# Antibody substitutions at the surface of a ribonuclease P protein

The target is the protein component of ribonuclease P, the enzyme that trims precursor tRNA, from the Microgenomates group of bacteria.

Target sequence: MILSSSYRLKTSKRIEEVKANGSFIQNPNFGVCIVKRGDNDNSKFAFVVSTKISKGAVHRNRINRSLHEGVRRSMYKVPKGYDFVFLAKRVLDKKSTEEIIRDVESFFAGLKL

Starting antibody Fv: VH: QVQLQESGPGLVKPSETLSLTCTVSGFSVDDYQNHWVRQAPGKGLEWLGVILDGGSTYYNTPFTSRLTISVDTSKNQFSLKLSSVTAADTAVYYCARTEEDDIAHWGQGTLVTVSS VL: EIVLTQSPDFQSVTPKEKVTITCRASQSVGKNLHWYQQKPDQSPKLLIKHASTLVSGIPSRFSGSGSGTDFTLTINSLEAEDAATYYCQQSKRLIQTFGQGTKLEIK

Co-folded model of the target and the binder:
Amino acid sequence: MILSSSYRLKTSKRIEEVKANGSFIQNPNFGVCIVKRGDNDNSKFAFVVSTKISKGAVHRNRINRSLHEGVRRSMYKVPKGYDFVFLAKRVLDKKSTEEIIRDVESFFAGLKL
Amino acid sequence: QVQLQESGPGLVKPSETLSLTCTVSGFSVDDYQNHWVRQAPGKGLEWLGVILDGGSTYYNTPFTSRLTISVDTSKNQFSLKLSSVTAADTAVYYCARTEEDDIAHWGQGTLVTVSS
Amino acid sequence: EIVLTQSPDFQSVTPKEKVTITCRASQSVGKNLHWYQQKPDQSPKLLIKHASTLVSGIPSRFSGSGSGTDFTLTINSLEAEDAATYYCQQSKRLIQTFGQGTKLEIK
């Protein structure tokens, strides 16, 4: 399930800004760069799943959809006004969709902004 | 036992590309975050960039146009290319690896001199 | 763009004295600050991680404290082998930075 466009970071420039300036939090499954915008608009997300994680486009698309779904299920917990960039780690290629969704849910459950 | 070892030419001509390789052992190169750090003679440590265990790279701002860090998992190596070098790029170059977010493991360093 | 400023740049110290080195960050780094020792012609060596956690194998005369923007490395009862340059480093951001260094010499 892909997040609607109102919840997505849309430009490479903004994604690179969040990577450069954001607080970096990581766990065994992924890293997350987080910037507070200071407004009350929806938080927005981007997901980086590089070819170095898996050469197969089907596998990368599955990882990407799983991350999107994990965020979608966690949205009620996410404060407004933040930009997030998820940086997938290689271990996700070995995980099921449901495992990845749970990893994202666990991240937001423990998140303190 | 974790080990990192830099290799490459010790002399590079101005305007050319500096190319270094770090060979690692005791861990798989794509399972950790790997860094390049340099130190000009008599100067402090300068962080150059990192390649993450998902393959994403991030470079210190002055180097974003000239620096490439890459990984070769089949050789258990990661590498640095710095283009258009000048005498200001003369330094000892270190490869290094994080433990968590601390850079806990360092190579011995290799001096690269940029000179005509 | 987190700048780390160390104080002092240089200090000449007498053995067995207490030495204090400071690191100030331009923005909060929480506890994501680490201390390194570098002796001449050697690689940096991690001493303290996460502001205050002593790395295994490092002598107990070394300690670290602080969080946010102000950090201190302390060497109790300095020994001759502690003559080195000391660096702080932040890992709060993907783009990381080192302080400019503090050189300690023994009188």

The site on the target includes strand residues Phe24, Gln26, Cys33 and Leu87, helix residues Lys19, Asn21 and Arg90, and the loop residue Lys89.

HC and LC mark the antibody's heavy and light chains, and residues without either label belong to the target. Numbering is sequential along each chain. Every structure here, and every gain, loss or tie, is a computational estimate rather than a measurement. Each trial modifies the parent sequence, the best design so far.

## 1. HC D101Y

Q: What happens when HC Asp101, in CDR-H3, becomes tyrosine?

A: The variant ranks better and becomes the parent sequence. The aspartate has no stable contact, whereas tyrosine lies against Phe24, Ile25 and Gln26 and hydrogen-bonds to the Gln26 backbone. Its large ring probably covers surface that aspartate cannot reach.

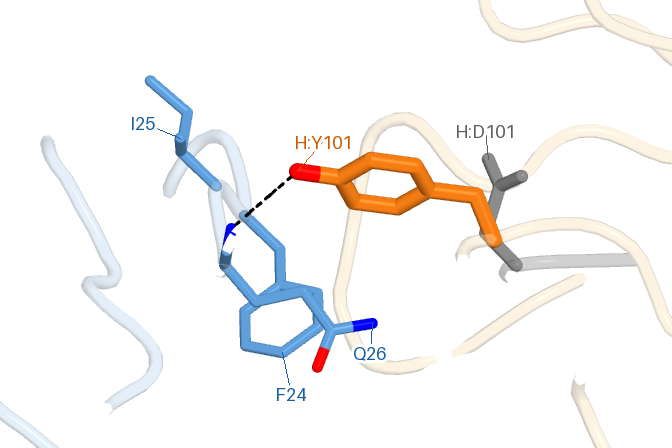
HC D101Y is shown with the old side chain gray, the new one orange, and target Phe24, Ile25 and Gln26 blue. Throughout, dashed lines are the polar contacts of just the one model drawn; a bond that most other predictions lack is treated as absent in the text.

## 2. LC R93S

Q: How does serine fare in place of LC Arg93, in CDR-L3?

A: It scores far below the parent sequence. Arginine rests on Asn21 and hydrogen-bonds to its backbone, while serine bonds to the Ala20 backbone instead. One hydrogen bond apparently cannot replace both the bond and the packing of a long side chain.

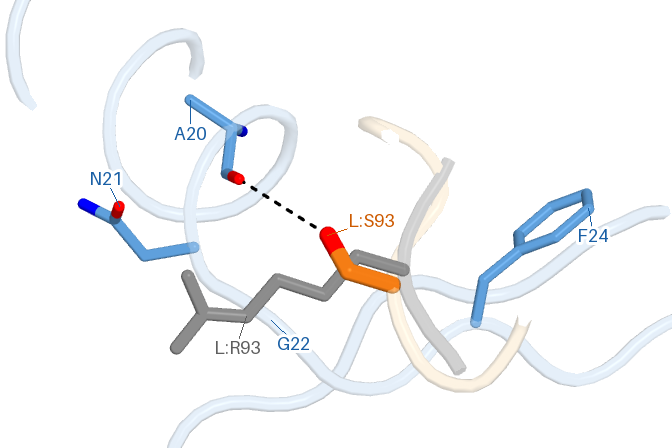
LC R93S appears with target Ala20, Asn21, Gly22 and Phe24.

## 3. HC D30Y and Q33F

Q: What if two polar CDR-H1 residues turn aromatic?

A: The pair ranks far worse. HC Asp30 originally forms a salt bridge with Arg90, and HC Gln33 a hydrogen bond with Gln26. The variant cannot be placed reliably on the target, so losing these polar links is only a plausible explanation.

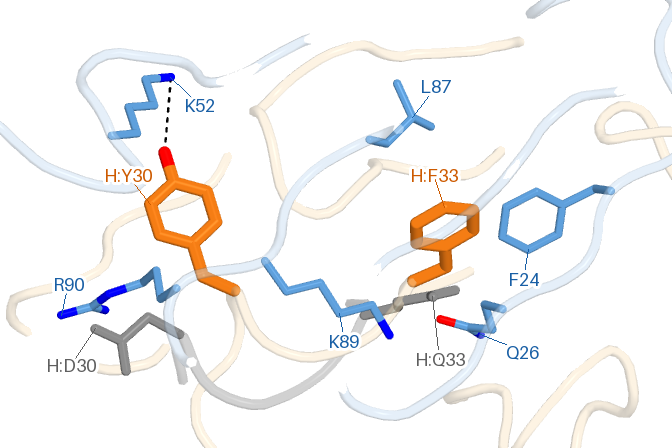
HC D30Y and Q33F are drawn with target residues including Gln26 and Arg90.

## 4. HC Y58D

Q: What follows from trading HC Tyr58, in CDR-H2, for aspartate?

A: The score is about level, and the parent sequence stays. Ring contacts with Lys19 and Leu87 disappear, and the new acid sits near the like-charged Glu16. Gains elsewhere may compensate: HC Leu52 meets Leu87, HC Val71 meets Lys52, and HC Thr57 makes a backbone hydrogen bond to Lys19.

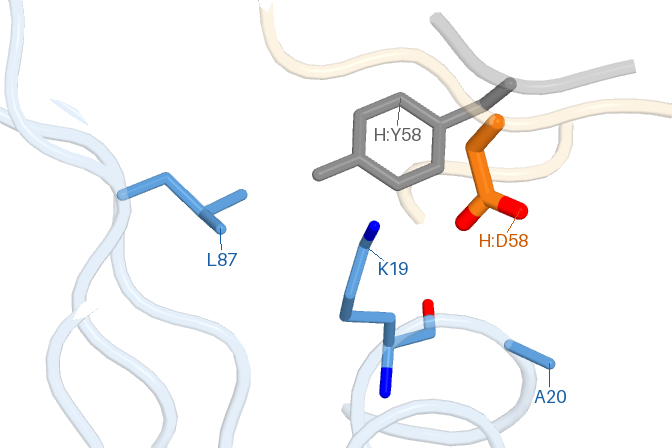
HC Y58D is shown beside target Lys19, Ala20 and Leu87.

## 5. HC D30Y and Y58W

Q: How do tyrosine at HC 30 and tryptophan at HC 58 perform together?

A: They are far inferior by the score. HC Tyr30 touches Lys52 and Arg90 and hydrogen-bonds to the backbones of Lys52 and Ile53, but the salt bridge is gone. HC Trp58 keeps the Lys19 contact and loses Leu87. Either substitution could be responsible.

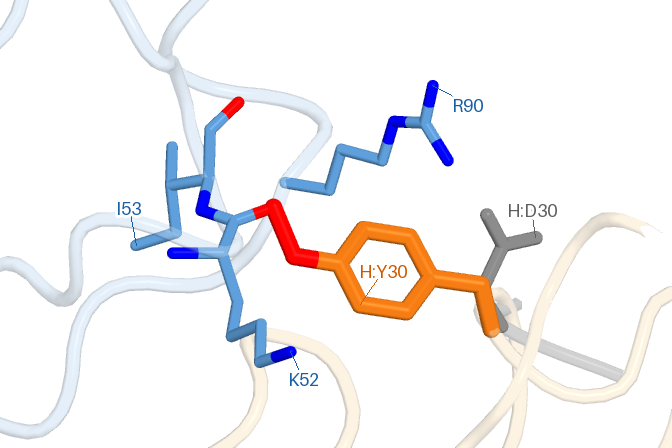
HC D30Y appears with target Lys52, Ile53 and Arg90.

## 6. HC N34L and Y58A

Q: What about leucine at HC 34, in CDR-H1, with alanine at HC 58?

A: This pair scores far above the parent sequence and is carried forward. Neither new residue holds a steady contact, nor does the original HC Asn34. However, HC Ser56 now lies against Leu87, and HC Thr57 gains a backbone hydrogen bond to Lys19. Removing the ring may let CDR-H2 settle differently, though trial 4 removes it without a net gain, and the leucine may contribute indirectly.

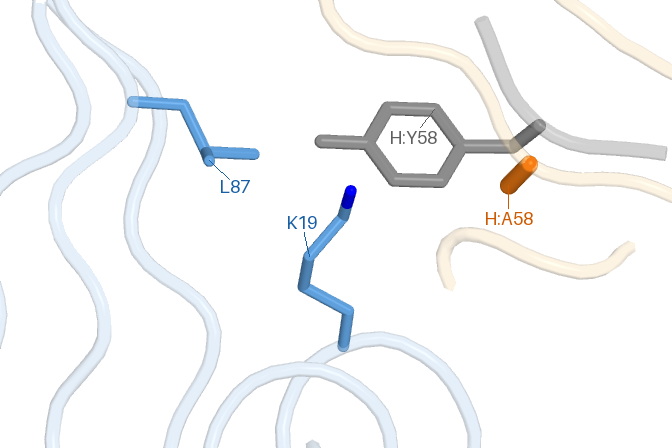
HC Y58A is drawn with target Lys19 and Leu87.

## 7. LC K92R

Q: How does arginine compare with LC Lys92, in CDR-L3?

A: It ranks about the same and is not kept. Both residues touch Ser23 and share a backbone-to-backbone hydrogen bond with Phe24, which needs no particular side chain. Arginine adds a hydrogen bond to Ser23 without evident benefit.

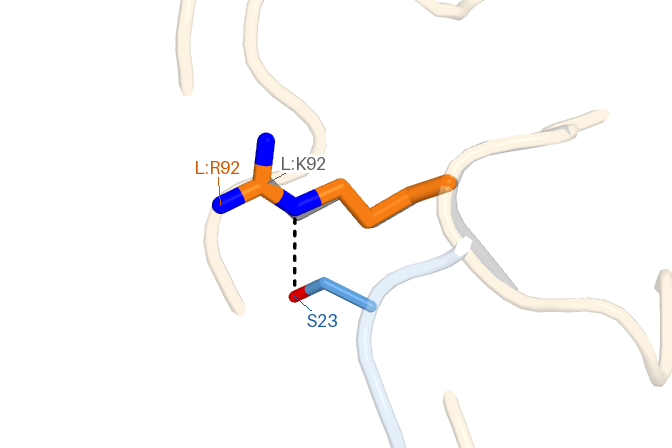
LC K92R is shown next to target Ser23.

## 8. HC D53Q and LC L94W

Q: What if HC Asp53, in CDR-H2, becomes glutamine while LC Leu94, in CDR-L3, becomes tryptophan?

A: The design ranks far worse. In the parent sequence, the aspartate nestles against Lys89 and Arg90 and hydrogen-bonds to the Arg90 backbone, while the leucine covers Phe24 and Cys33. No dependable pose emerges for the variant. Lost charge complementarity and crowding by tryptophan are both possible causes.

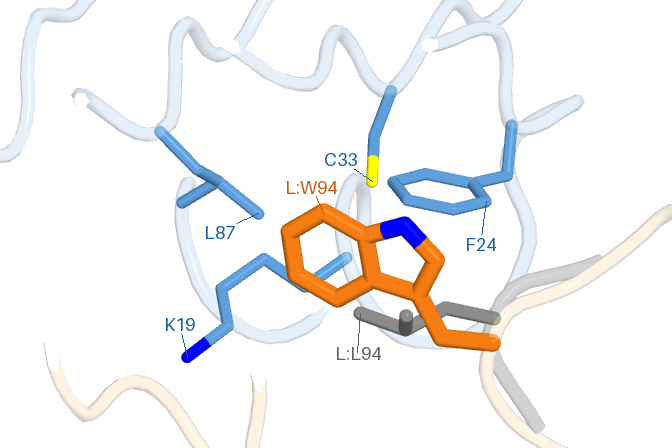
LC L94W is laid onto the earlier design's pose, with target Lys19, Phe24, Cys33 and Leu87.

## 9. HC L52F and D53S

Q: How do phenylalanine and serine fare side by side in CDR-H2?

A: They score far below the parent sequence. The antibody adopts a different pose: HC 52 trades Phe24 for Ile25 and Leu111, and HC 53 leaves Lys89 and Arg90 to graze Gly110. This again suggests that HC Asp53 suits the basic patch, although neither trial isolates it.

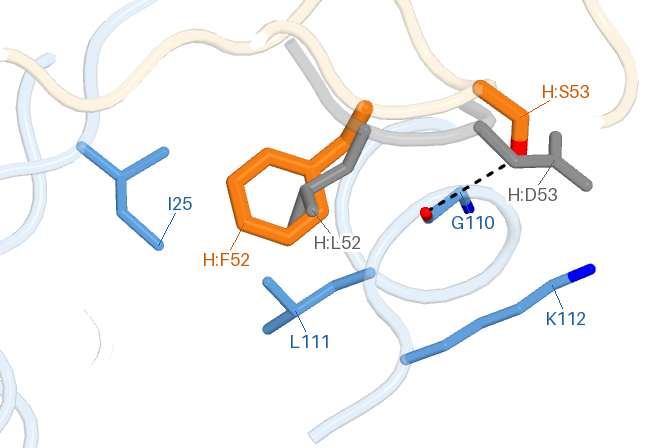
HC L52F and D53S appear with target Ile25, Gly110, Leu111 and Lys112, the old binder laid onto the new pose.

## 10. LC V55E and K92R

Q: What happens when glutamate at LC 55, in CDR-L2, accompanies LC K92R?

A: The ranking is essentially unchanged, so neither is retained. LC 55 has no lasting target contact as valine or glutamate, and LC Arg92 repeats its interactions from trial 7.

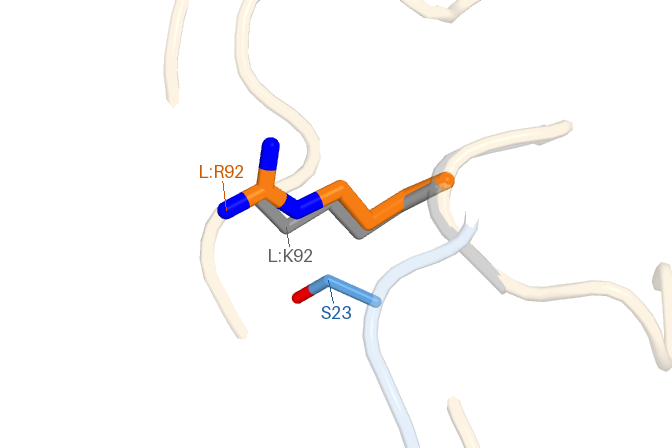
LC K92R is drawn beside target Ser23.

## 11. HC Q33D and LC S91N

Q: What comes of aspartate at HC 33 with asparagine at LC 91, in CDR-L3?

A: The pair is superior by the score and enters the parent sequence. HC Asp33 preserves the hydrogen bond to Gln26, and LC 91 has no stable contact before or after. HC Tyr101 exchanges Phe24 for Asn27, and LC Leu94 picks up Lys19. Backbone hydrogen bonds from HC Gly54 to Ser50 and from HC Glu100 to Gln26 are lost. These mixed changes do not clearly explain the gain.

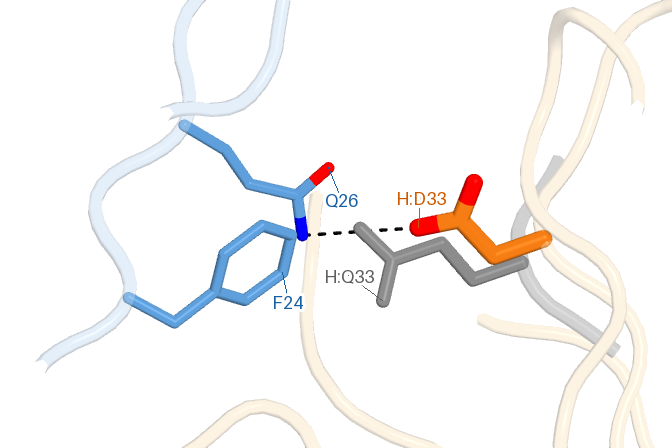
HC Q33D is shown with target Phe24 and Gln26.

## 12. LC L94F and I95N

Q: How does CDR-L3 respond to phenylalanine at LC 94 and asparagine at LC 95?

A: The variant ranks worse. Phenylalanine keeps leucine's contacts with Lys19, Phe24 and Cys33 and adds Leu87, which HC Leu52 also reaches. Asparagine, however, only brushes Ala20, where isoleucine packs. Losing that nonpolar contact may outweigh the additions, or the ring may fit poorly.

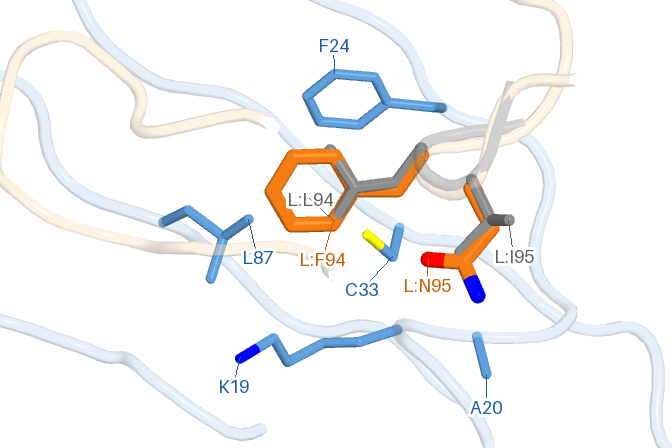
LC L94F and I95N appear with target Lys19, Ala20, Phe24, Cys33 and Leu87.

## 13. HC T57E

Q: What does glutamate do in place of HC Thr57, in CDR-H2?

A: It scores on a par with the parent sequence and is set aside. The hydrogen bond to Lys19 persists, presumably because it uses the antibody's backbone.

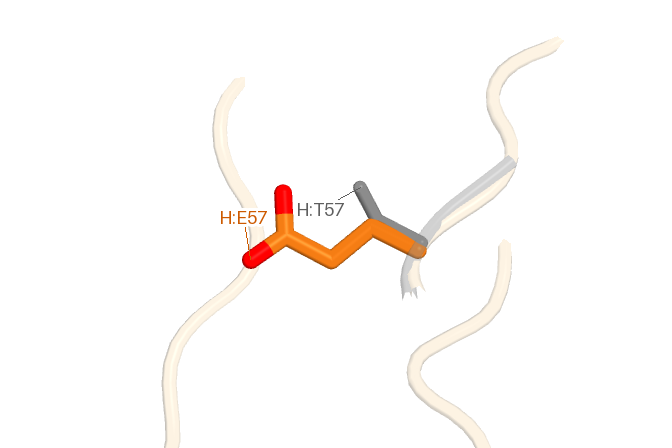
HC T57E is shown with no target residue near enough to draw.

## 14. HC G54A and T57S

Q: What if CDR-H2 takes alanine at HC 54 and serine at HC 57?

A: The result is inferior by the score. HC Gly54 skims Ser50, Lys52, Ile53 and Ala88 through Arg90, whereas alanine presses on Leu87. HC Ser57 loses the backbone bond to Lys19, and HC Asp53 swaps its Arg90 backbone bond for a salt bridge with Lys89. The added methyl may shift a closely fitted loop, but the serine's share is unresolved.

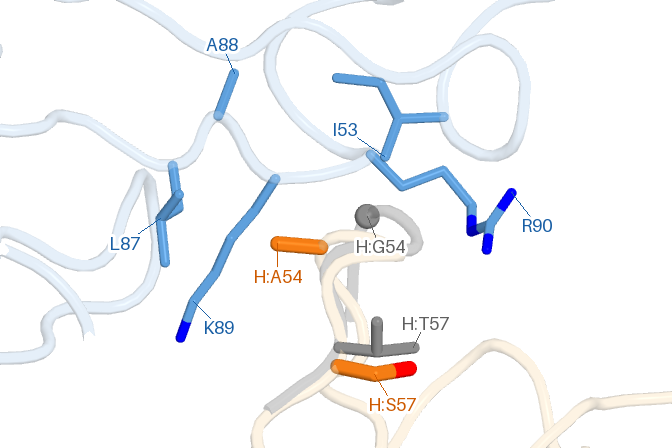
HC G54A and T57S are drawn with target Ile53, Leu87, Ala88, Lys89 and Arg90.

## 15. LC L94I

Q: How does isoleucine compare with LC Leu94?

A: The two rank about equally, and leucine stays. Isoleucine holds Phe24 while giving up Lys19 and Cys33, suggesting that Phe24 is this position's main partner.

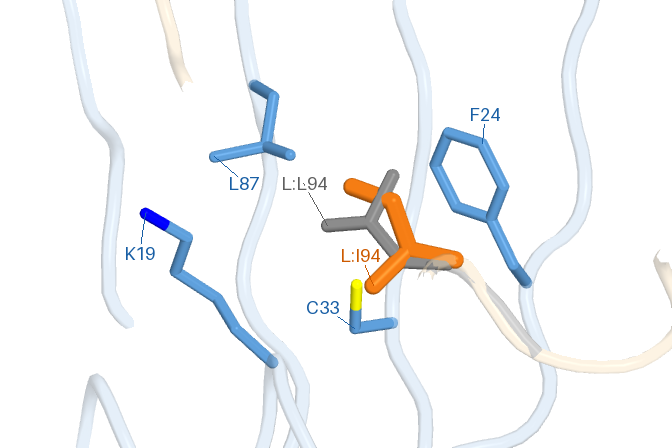
LC L94I appears with target Lys19, Phe24, Cys33 and Leu87.

## 16. HC G54K and Y101D

Q: What happens with lysine at HC 54 and a return to aspartate at HC 101?

A: The design scores far below the parent sequence, and its placement is uncertain. It gives up the tyrosine favored in trial 1, which lies on Gln26 and Asn27. It also replaces glycine with a long, positive side chain near Lys89 and Arg90, where crowding and repulsion may add to the loss.

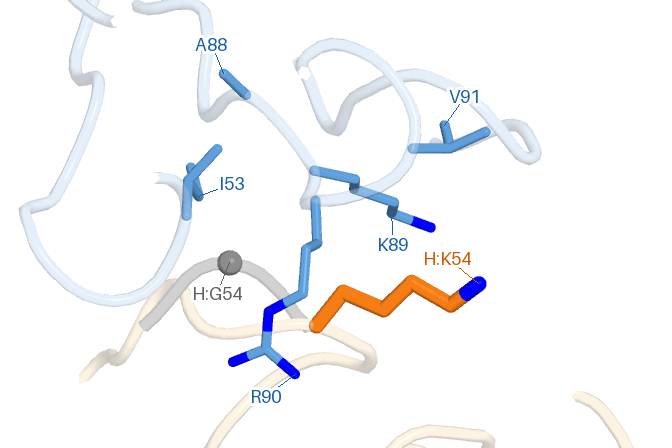
HC G54K is shown with target Ile53, Ala88, Lys89, Arg90 and Val91.

## What the predictions favor

The best design comes from trial 11 and carries HC Q33D, N34L, Y58A and D101Y with LC S91N. It ranks far better than the start, and its interface is predicted with confidence.

Final sequence: VH: QVQLQESGPGLVKPSETLSLTCTVSGFSVDDYDLHWVRQAPGKGLEWLGVILDGGSTAYNTPFTSRLTISVDTSKNQFSLKLSSVTAADTAVYYCARTEEYDIAHWGQGTLVTVSS VL: EIVLTQSPDFQSVTPKEKVTITCRASQSVGKNLHWYQQKPDQSPKLLIKHASTLVSGIPSRFSGSGSGTDFTLTINSLEAEDAATYYCQQNKRLIQTFGQGTKLEIK

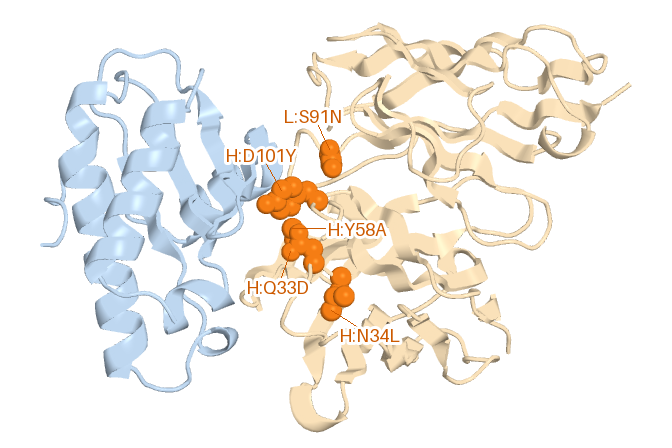
The whole final complex shows the target in pale blue, the antibody in pale orange, and side chains that differ from the start as orange spheres.

The clearest predicted preferences, each from a single substitution, are tyrosine at HC 101 against Gln26 and arginine at LC 93 against Asn21. The predictions also favor aliphatic side chains at HC 52 and LC 94 for Phe24, and at LC 95 for Ala20. Paired substitutions point to aspartates at HC 30 and 53 by the basic Lys89 and Arg90 patch, and to a hydrogen-bonding partner for Gln26 at HC 33.

CDR-H2 ranks best with glycine at HC 54 and alanine at HC 58, the latter tested alongside HC Leu34, leaving HC Ser56 to cover Leu87. HC 57 and LC 92 bond through their backbones and tolerate some side-chain variation. The changes to avoid are shortening LC Arg93 and, less certainly, placing aromatics at HC 30, 33 or 52, tryptophan at HC 58 or LC 94, or bulk and positive charge at HC 54.